# A minibinder for the strand and helix surface of an Mrr domain protein

A tryptophan, the bulkiest of the amino acids, sat on a helix beside a β-strand at the binding site of the target, a restriction endonuclease type IV Mrr domain-containing protein from Prokaryotic dsDNA virus sp. All structures and changes in binding described here were computed, and none was measured.

Target sequence: MPSKEKSKGNYHENKIKEWLDSLGVVCTKQIASGQHGHLRADLRSDIIISLQTETLYVECKYRNVNKKSRFPNIWEVLENNDIAIFKKSEGGKNIKQIVLMNQDVFEKYTAPTLNKNRKELKSE

Starting minibinder, 63 residues: HKRMVLLDAFMAGNIAVFNFQEVEEEDVEAVLEARRPPEPLNGESPEEANERRLREYLDYFSQ

In the starting model, the binder's second strand paired with the target's strand, and backbone hydrogen bonds joined binder N14, A16, F18, F20 and E22 to target Q103, M101, V99, Q97 and I95, respectively. The binder's second helix and C-terminal loop lay against target I74, F86, K88 and their neighbours. Each design was made from the best design so far, initially this one, and compared with it. All swaps were in the binder.

## The paired strand and its flanks

The first design carried F18P/E22K. Besides its backbone bond, F18 had rested against target V99, M101 and F106, while E22 had bonded to and leaned on target I95. The pair scored far below the starting design, and no reliable pose emerged. Proline lacks the amide hydrogen used in strand pairing, which may have broken the sheet, although the charge reversal could also have contributed.

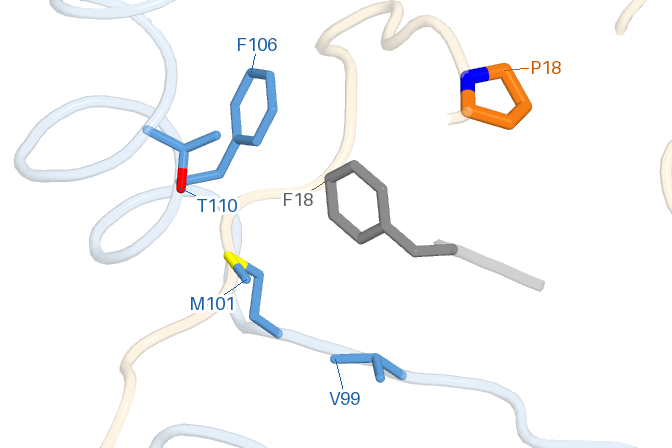
F18P laid onto the earlier pose near target V99, M101 and F106, with the old side chain gray, the new one orange and target residues blue. Each close-up shows one of several predicted models, with close polar atoms joined by dashes; the discussion ignores those that don't recur across predictions.

E22Q/Y60Q altered the same contact with target I95, along with a loop tyrosine that had touched target K88, E90 and K96 and hydrogen-bonded to K88 and E90. The design underperformed in silico, and its placement was uncertain. Glutamine has neither the glutamate's charge nor the tyrosine's broad ring, and either loss might have mattered.

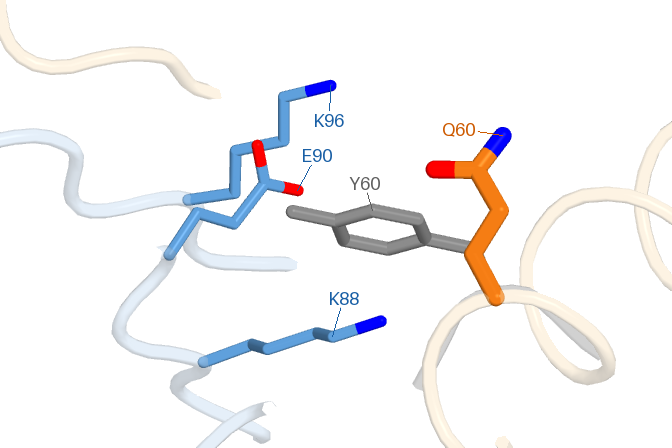
Y60Q with target K88, E90 and K96.

A16L enlarged a residue that had paired with the backbone of target M101 and sat against target F106. The calculation disfavored it and gave no dependable complex. A methyl group probably suited the tight space between the paired strands and the aromatic ring, where leucine would crowd the backbones apart.

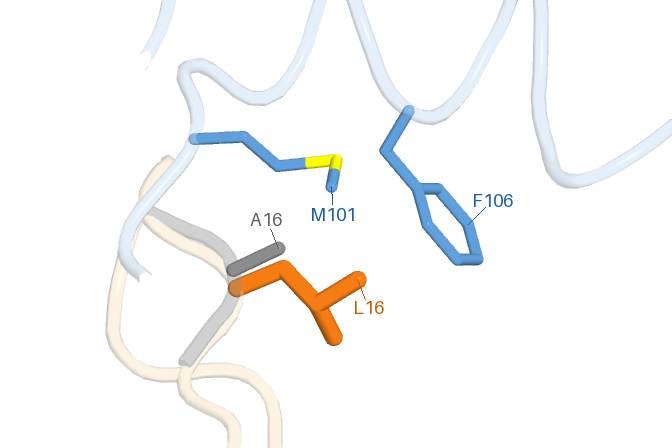
A16L beside target M101 and F106.

A16K/Y57L changed that alanine again, together with a helix tyrosine that had lain on target I98. This design scored far below the best design so far, without settling into a credible pose. A long, charged lysine would be an awkward fit beside target F106, consistent with limited room at position 16, but the share due to Y57L was unknown.

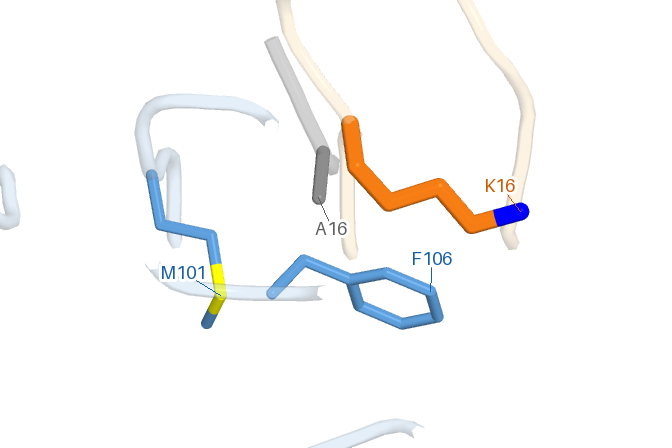
A16K beside target M101 and F106.

In I15V/F18E, the isoleucine had been nestled among target W75, L78 and L100, and the phenylalanine against target V99, M101 and F106. The design underperformed badly in silico, and its binding mode was unresolved. Trimming one hydrophobic side chain and placing a carboxylate on a nonpolar patch were both plausible causes.

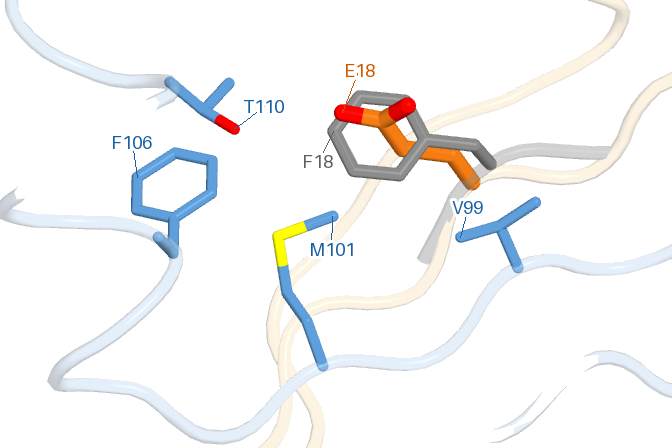
F18E with target V99, M101, F106 and T110.

## Along the second strand and at the C-terminus

E24D shortened a residue at the far end of the second strand that had no persistent contact with the target. It scored level with the best design so far and was not kept. The aspartate also stayed clear of the target, so the swap probably left the interface undisturbed.

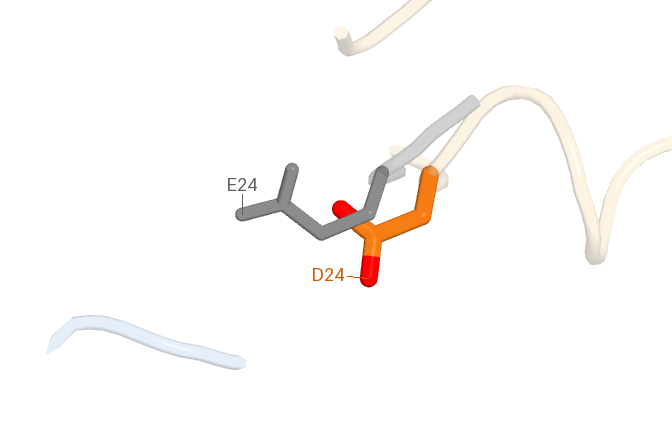
E24D, with no target residue near enough to be drawn.

N14R/F18L replaced the asparagine whose backbone had bonded to target Q103 and the phenylalanine that had covered target V99, M101 and F106. The calculation strongly disfavored the pair and could not place it with confidence. Leucine preserved hydrophobicity but may have covered the patch less well than a flat ring. The arginine could equally have been responsible.

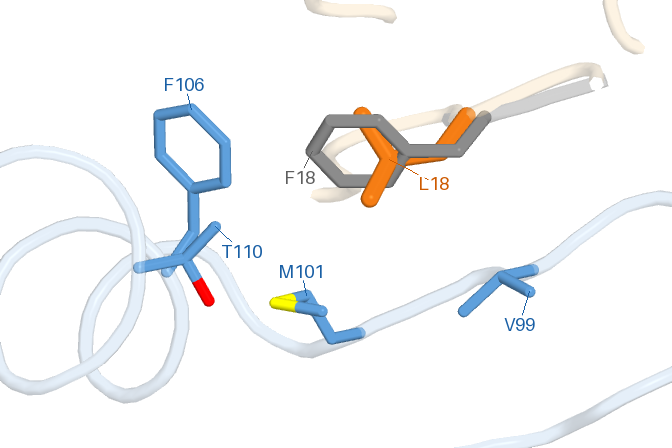
F18L with target V99, M101, F106 and T110.

Q63D changed the last residue, whose backbone had accepted a hydrogen bond from target K88. The calculation showed no real preference, and the swap was dropped. The aspartate only grazed target K68 and K88, suggesting that a charge on a mobile terminus gained little from nearby lysines.

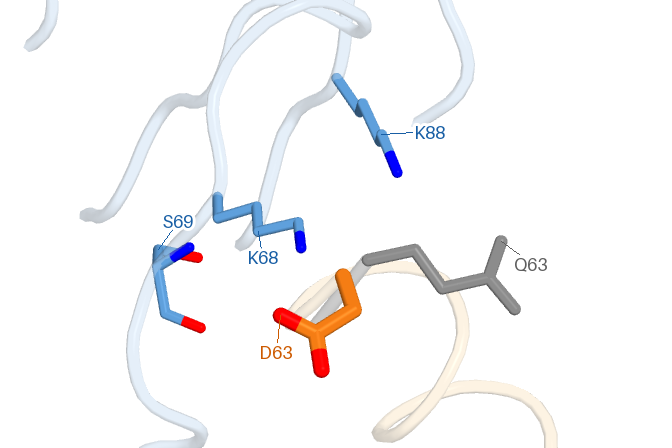
Q63D near target K68, S69 and K88.

I15A cut back the side chain that had reached target W75, L78 and L100. On its own, this swap scored far below the best design so far and left no trustworthy pose. Alanine presumably could not fill the hollow between the target's helix and strand, pointing to I15 as a hydrophobic anchor.

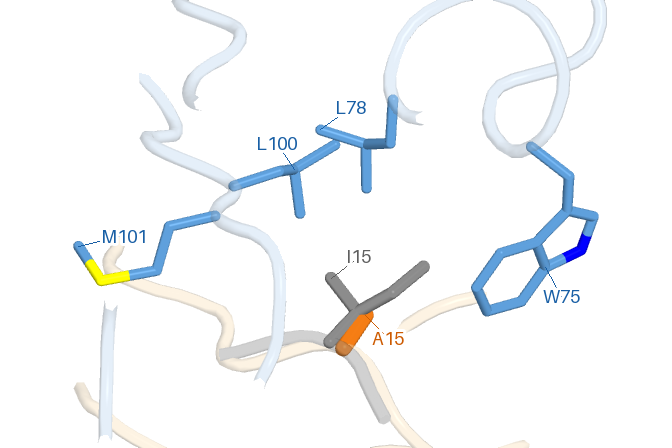
I15A among target W75, L78, L100 and M101.

Q21K put a positive charge where glutamine had lain along target K96. The design scored about the same and was not retained. The lysine merely brushed target I95, and binder M4 picked up a contact with target W19. Position 21 seemed exposed enough for a flexible side chain to turn away from a like charge.

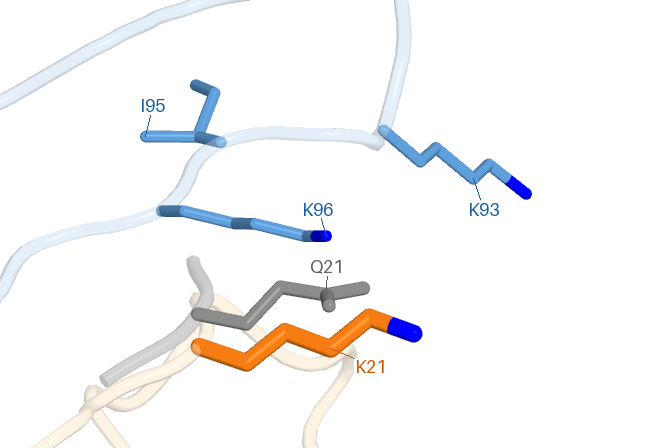
Q21K near target K93, I95 and K96.

## The middle and end of the sheet

N19Y/S62A replaced two small polar residues at the margin of contact: N19 had skimmed target Q97 and I98, and S62 had skimmed target S69 and F71. The design outperformed the starting binder by a wide margin in silico and became the best design so far. Y19 now lay against target K96, while A62 and binder L58 both met target F71. A ring along the lysine's aliphatic stem and a methyl against phenylalanine could each have buried more nonpolar surface, so neither swap could be credited alone.

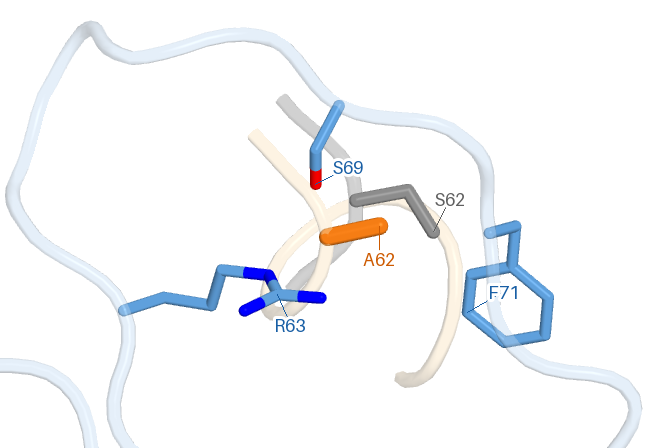
S62A with target R63, S69 and F71.

E24P, made on this new background, changed the glutamate that lay away from the target. It scored neither above nor below its parent and was set aside. Proline made no lasting contact either, and was probably tolerated because it fell beyond the stretch paired with the target.

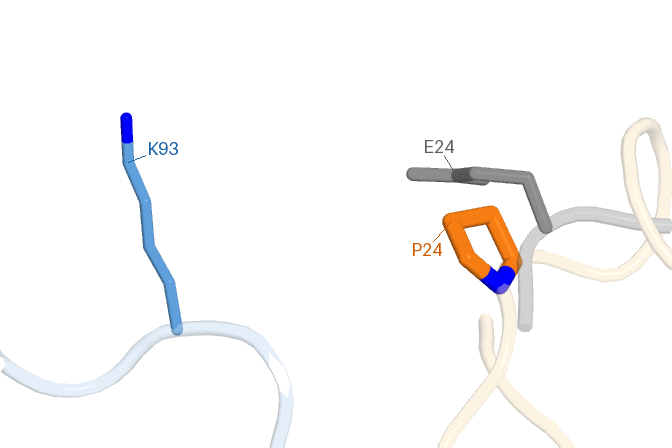
E24P near target K93.

Y19V/Y57L removed two aromatic rings, the first from target K96 and the second from target I98. The calculation disfavored the design. V19 touched target I98 instead, L57 made no regular contact, and binder V17, L58 and F61 lost contacts with target I98, F86 and Q97, respectively. The smaller side chains seemed to loosen packing across this face, though their effects could not be separated.

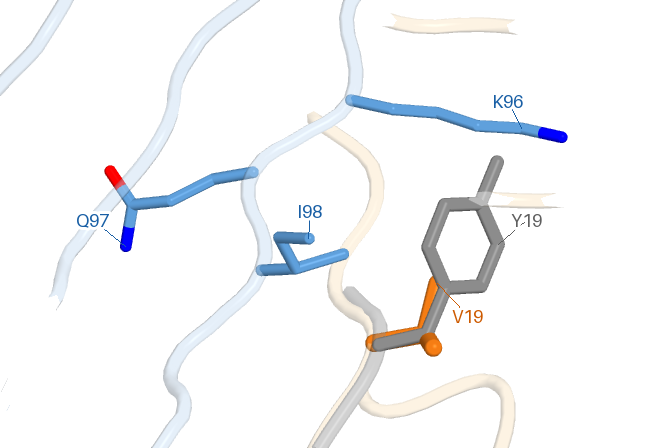
Y19V with target K96, Q97 and I98.

F20T replaced a ring that had rested on target W19 and V99, at a position whose backbone paired with target Q97. The design underperformed in silico. T20 kept the pairing and added a side-chain hydrogen bond to the backbone of Q97, but the ring's contacts disappeared, as did that of binder M4 with Q97. The extra polar bond apparently did not repay the lost hydrophobic cover.

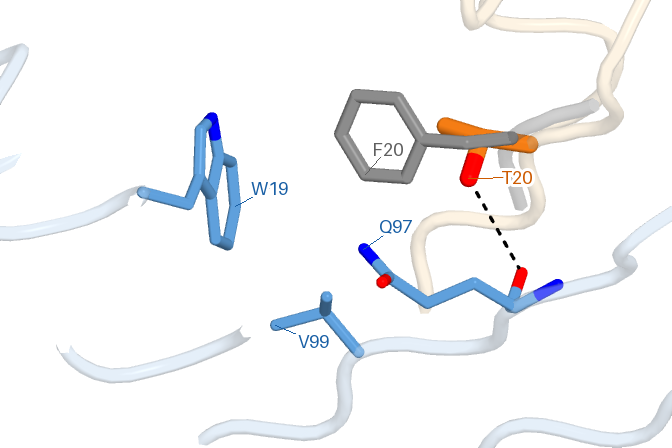
F20T with target W19, Q97 and V99.

## The C-terminal loop

F18Y/F61V added a hydroxyl to the ring facing target M101 and F106, and shrank a loop residue that had spread over target F86, K87, K88, K96, Q97 and I98. It scored far below the best design so far. Y18 retained the backbone bond and ring contacts, whereas V61 reached only target F86, K87 and I98. Nearby packing rearranged, with binder Y57, Y60 and A62 losing contacts and Y19, L54 and L58 gaining others. The hydroxyl may have been costly on a nonpolar patch, but the contacts did not establish which swap was responsible.

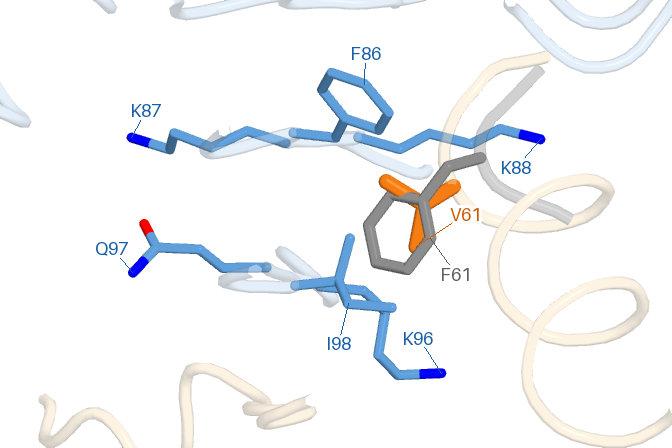
F61V with target F86, K88, I98 and their neighbours.

F61S replaced the same widely contacting phenylalanine, this time alone and with a small polar residue. The calculation favored it, and it became the best design so far. S61 had no stable contact with the target, and the pose shifted. Binder D59 formed a salt bridge with target R63, the backbone of Y57 took over from Y60 in bonding to target K88, and Y19 reached target I98 as V17 and Y57 left it. Removing the ring may have freed the loop to adopt a better arrangement, so lost bulk at position 61 was unlikely to explain the previous result by itself.

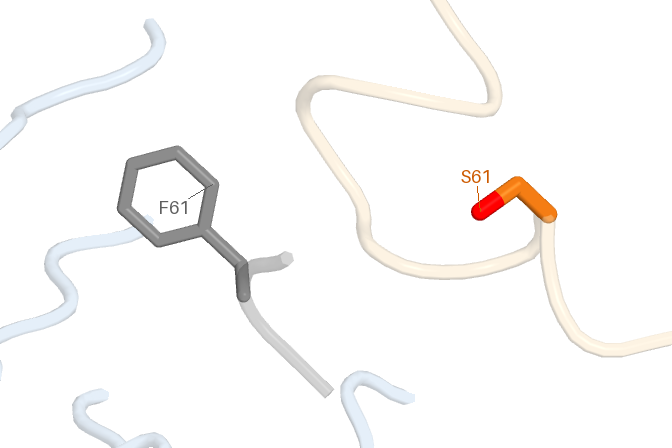
F61S with the old binder laid onto the new pose and no target residue near enough to be drawn.

## The edges of the binder's strands

N14P changed the loop residue whose backbone bonded to target Q103. The design scored on a par with the best design so far and was not adopted. The bond survived, presumably through the carbonyl that proline retains, and binder I15 gained a contact with target I74. The asparagine side chain thus appeared dispensable.

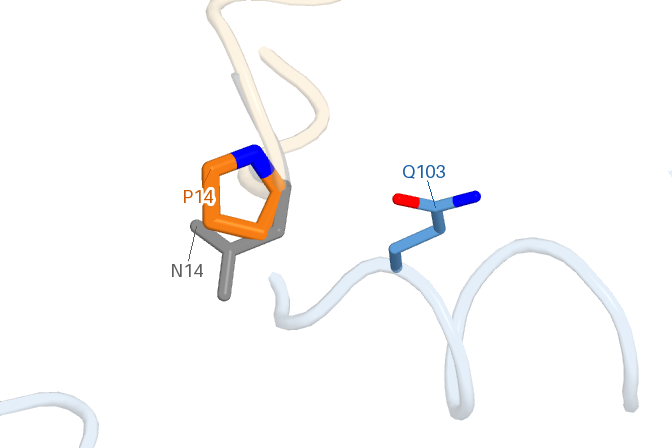
N14P beside target Q103.

E24P was tested again in the shifted pose, where the glutamate still had no sustained contact. The calculation was again indifferent, and the swap was left out. Proline likewise stayed off the target, as expected for a position outside the interface.

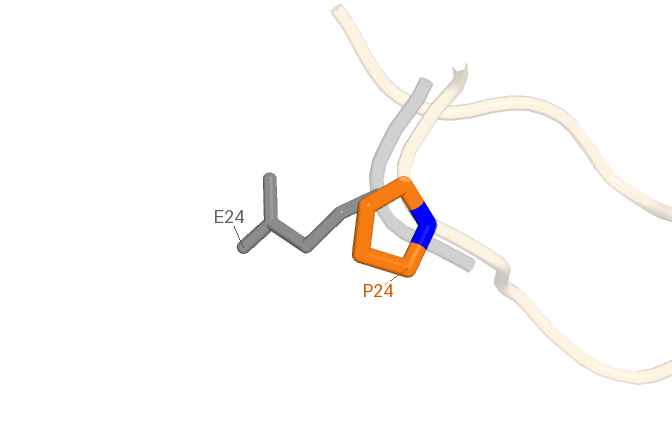
E24P, with no target residue close enough to appear.

L7M changed a first-strand leucine that had touched target K96. It scored much like the best design so far and was not carried forward. Methionine did not hold that contact, which suggested that it contributed little.

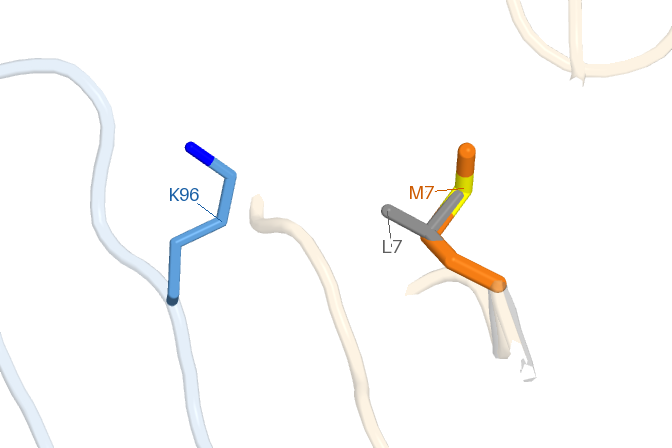
L7M near target K96.

## The whole interface

The best design overall carried N19Y/F61S/S62A. It scored far above the starting binder, and its interface was predicted with confidence.

Final sequence: HKRMVLLDAFMAGNIAVFYFQEVEEEDVEAVLEARRPPEPLNGESPEEANERRLREYLDYSAQ

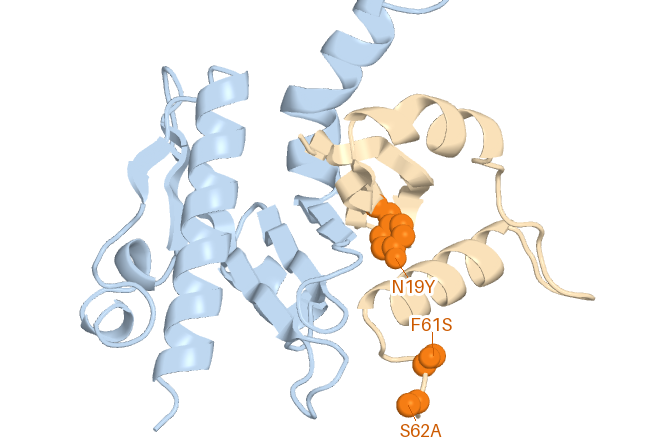
The whole final complex, with the target pale blue, the binder pale orange and side chains that differ from the start as orange spheres.

The predictions favored a binder strand hydrogen-bonded along target I95 to Q103, with nonpolar side chains fitted to the surrounding surface. Single swaps supported a large hydrophobic residue at binder position 15 against target L78 and L100, a small one at 16 against target F106, and an aromatic ring at 20 over target V99. Phenylalanine was the safest choice at 18, since every design replacing it scored far lower, although each carried a second swap. Tyrosine at 19, against target K96 and I98, was favored together with alanine at 62.

In the C-terminal region, the calculation preferred serine to phenylalanine at 61. In the resulting model, binder L58 lay against target F71, I74 and F86, D59 formed salt bridges with target R63 and K88, and Y60 met target F71, I74 and W75. Binder positions 7, 14, 21, 24 and 63 tolerated the single swaps tried, without gain. The predictions argued against cutting position 15 down to alanine, enlarging 16, trading the ring at 20 for a small polar residue, or putting proline or a charge at 18.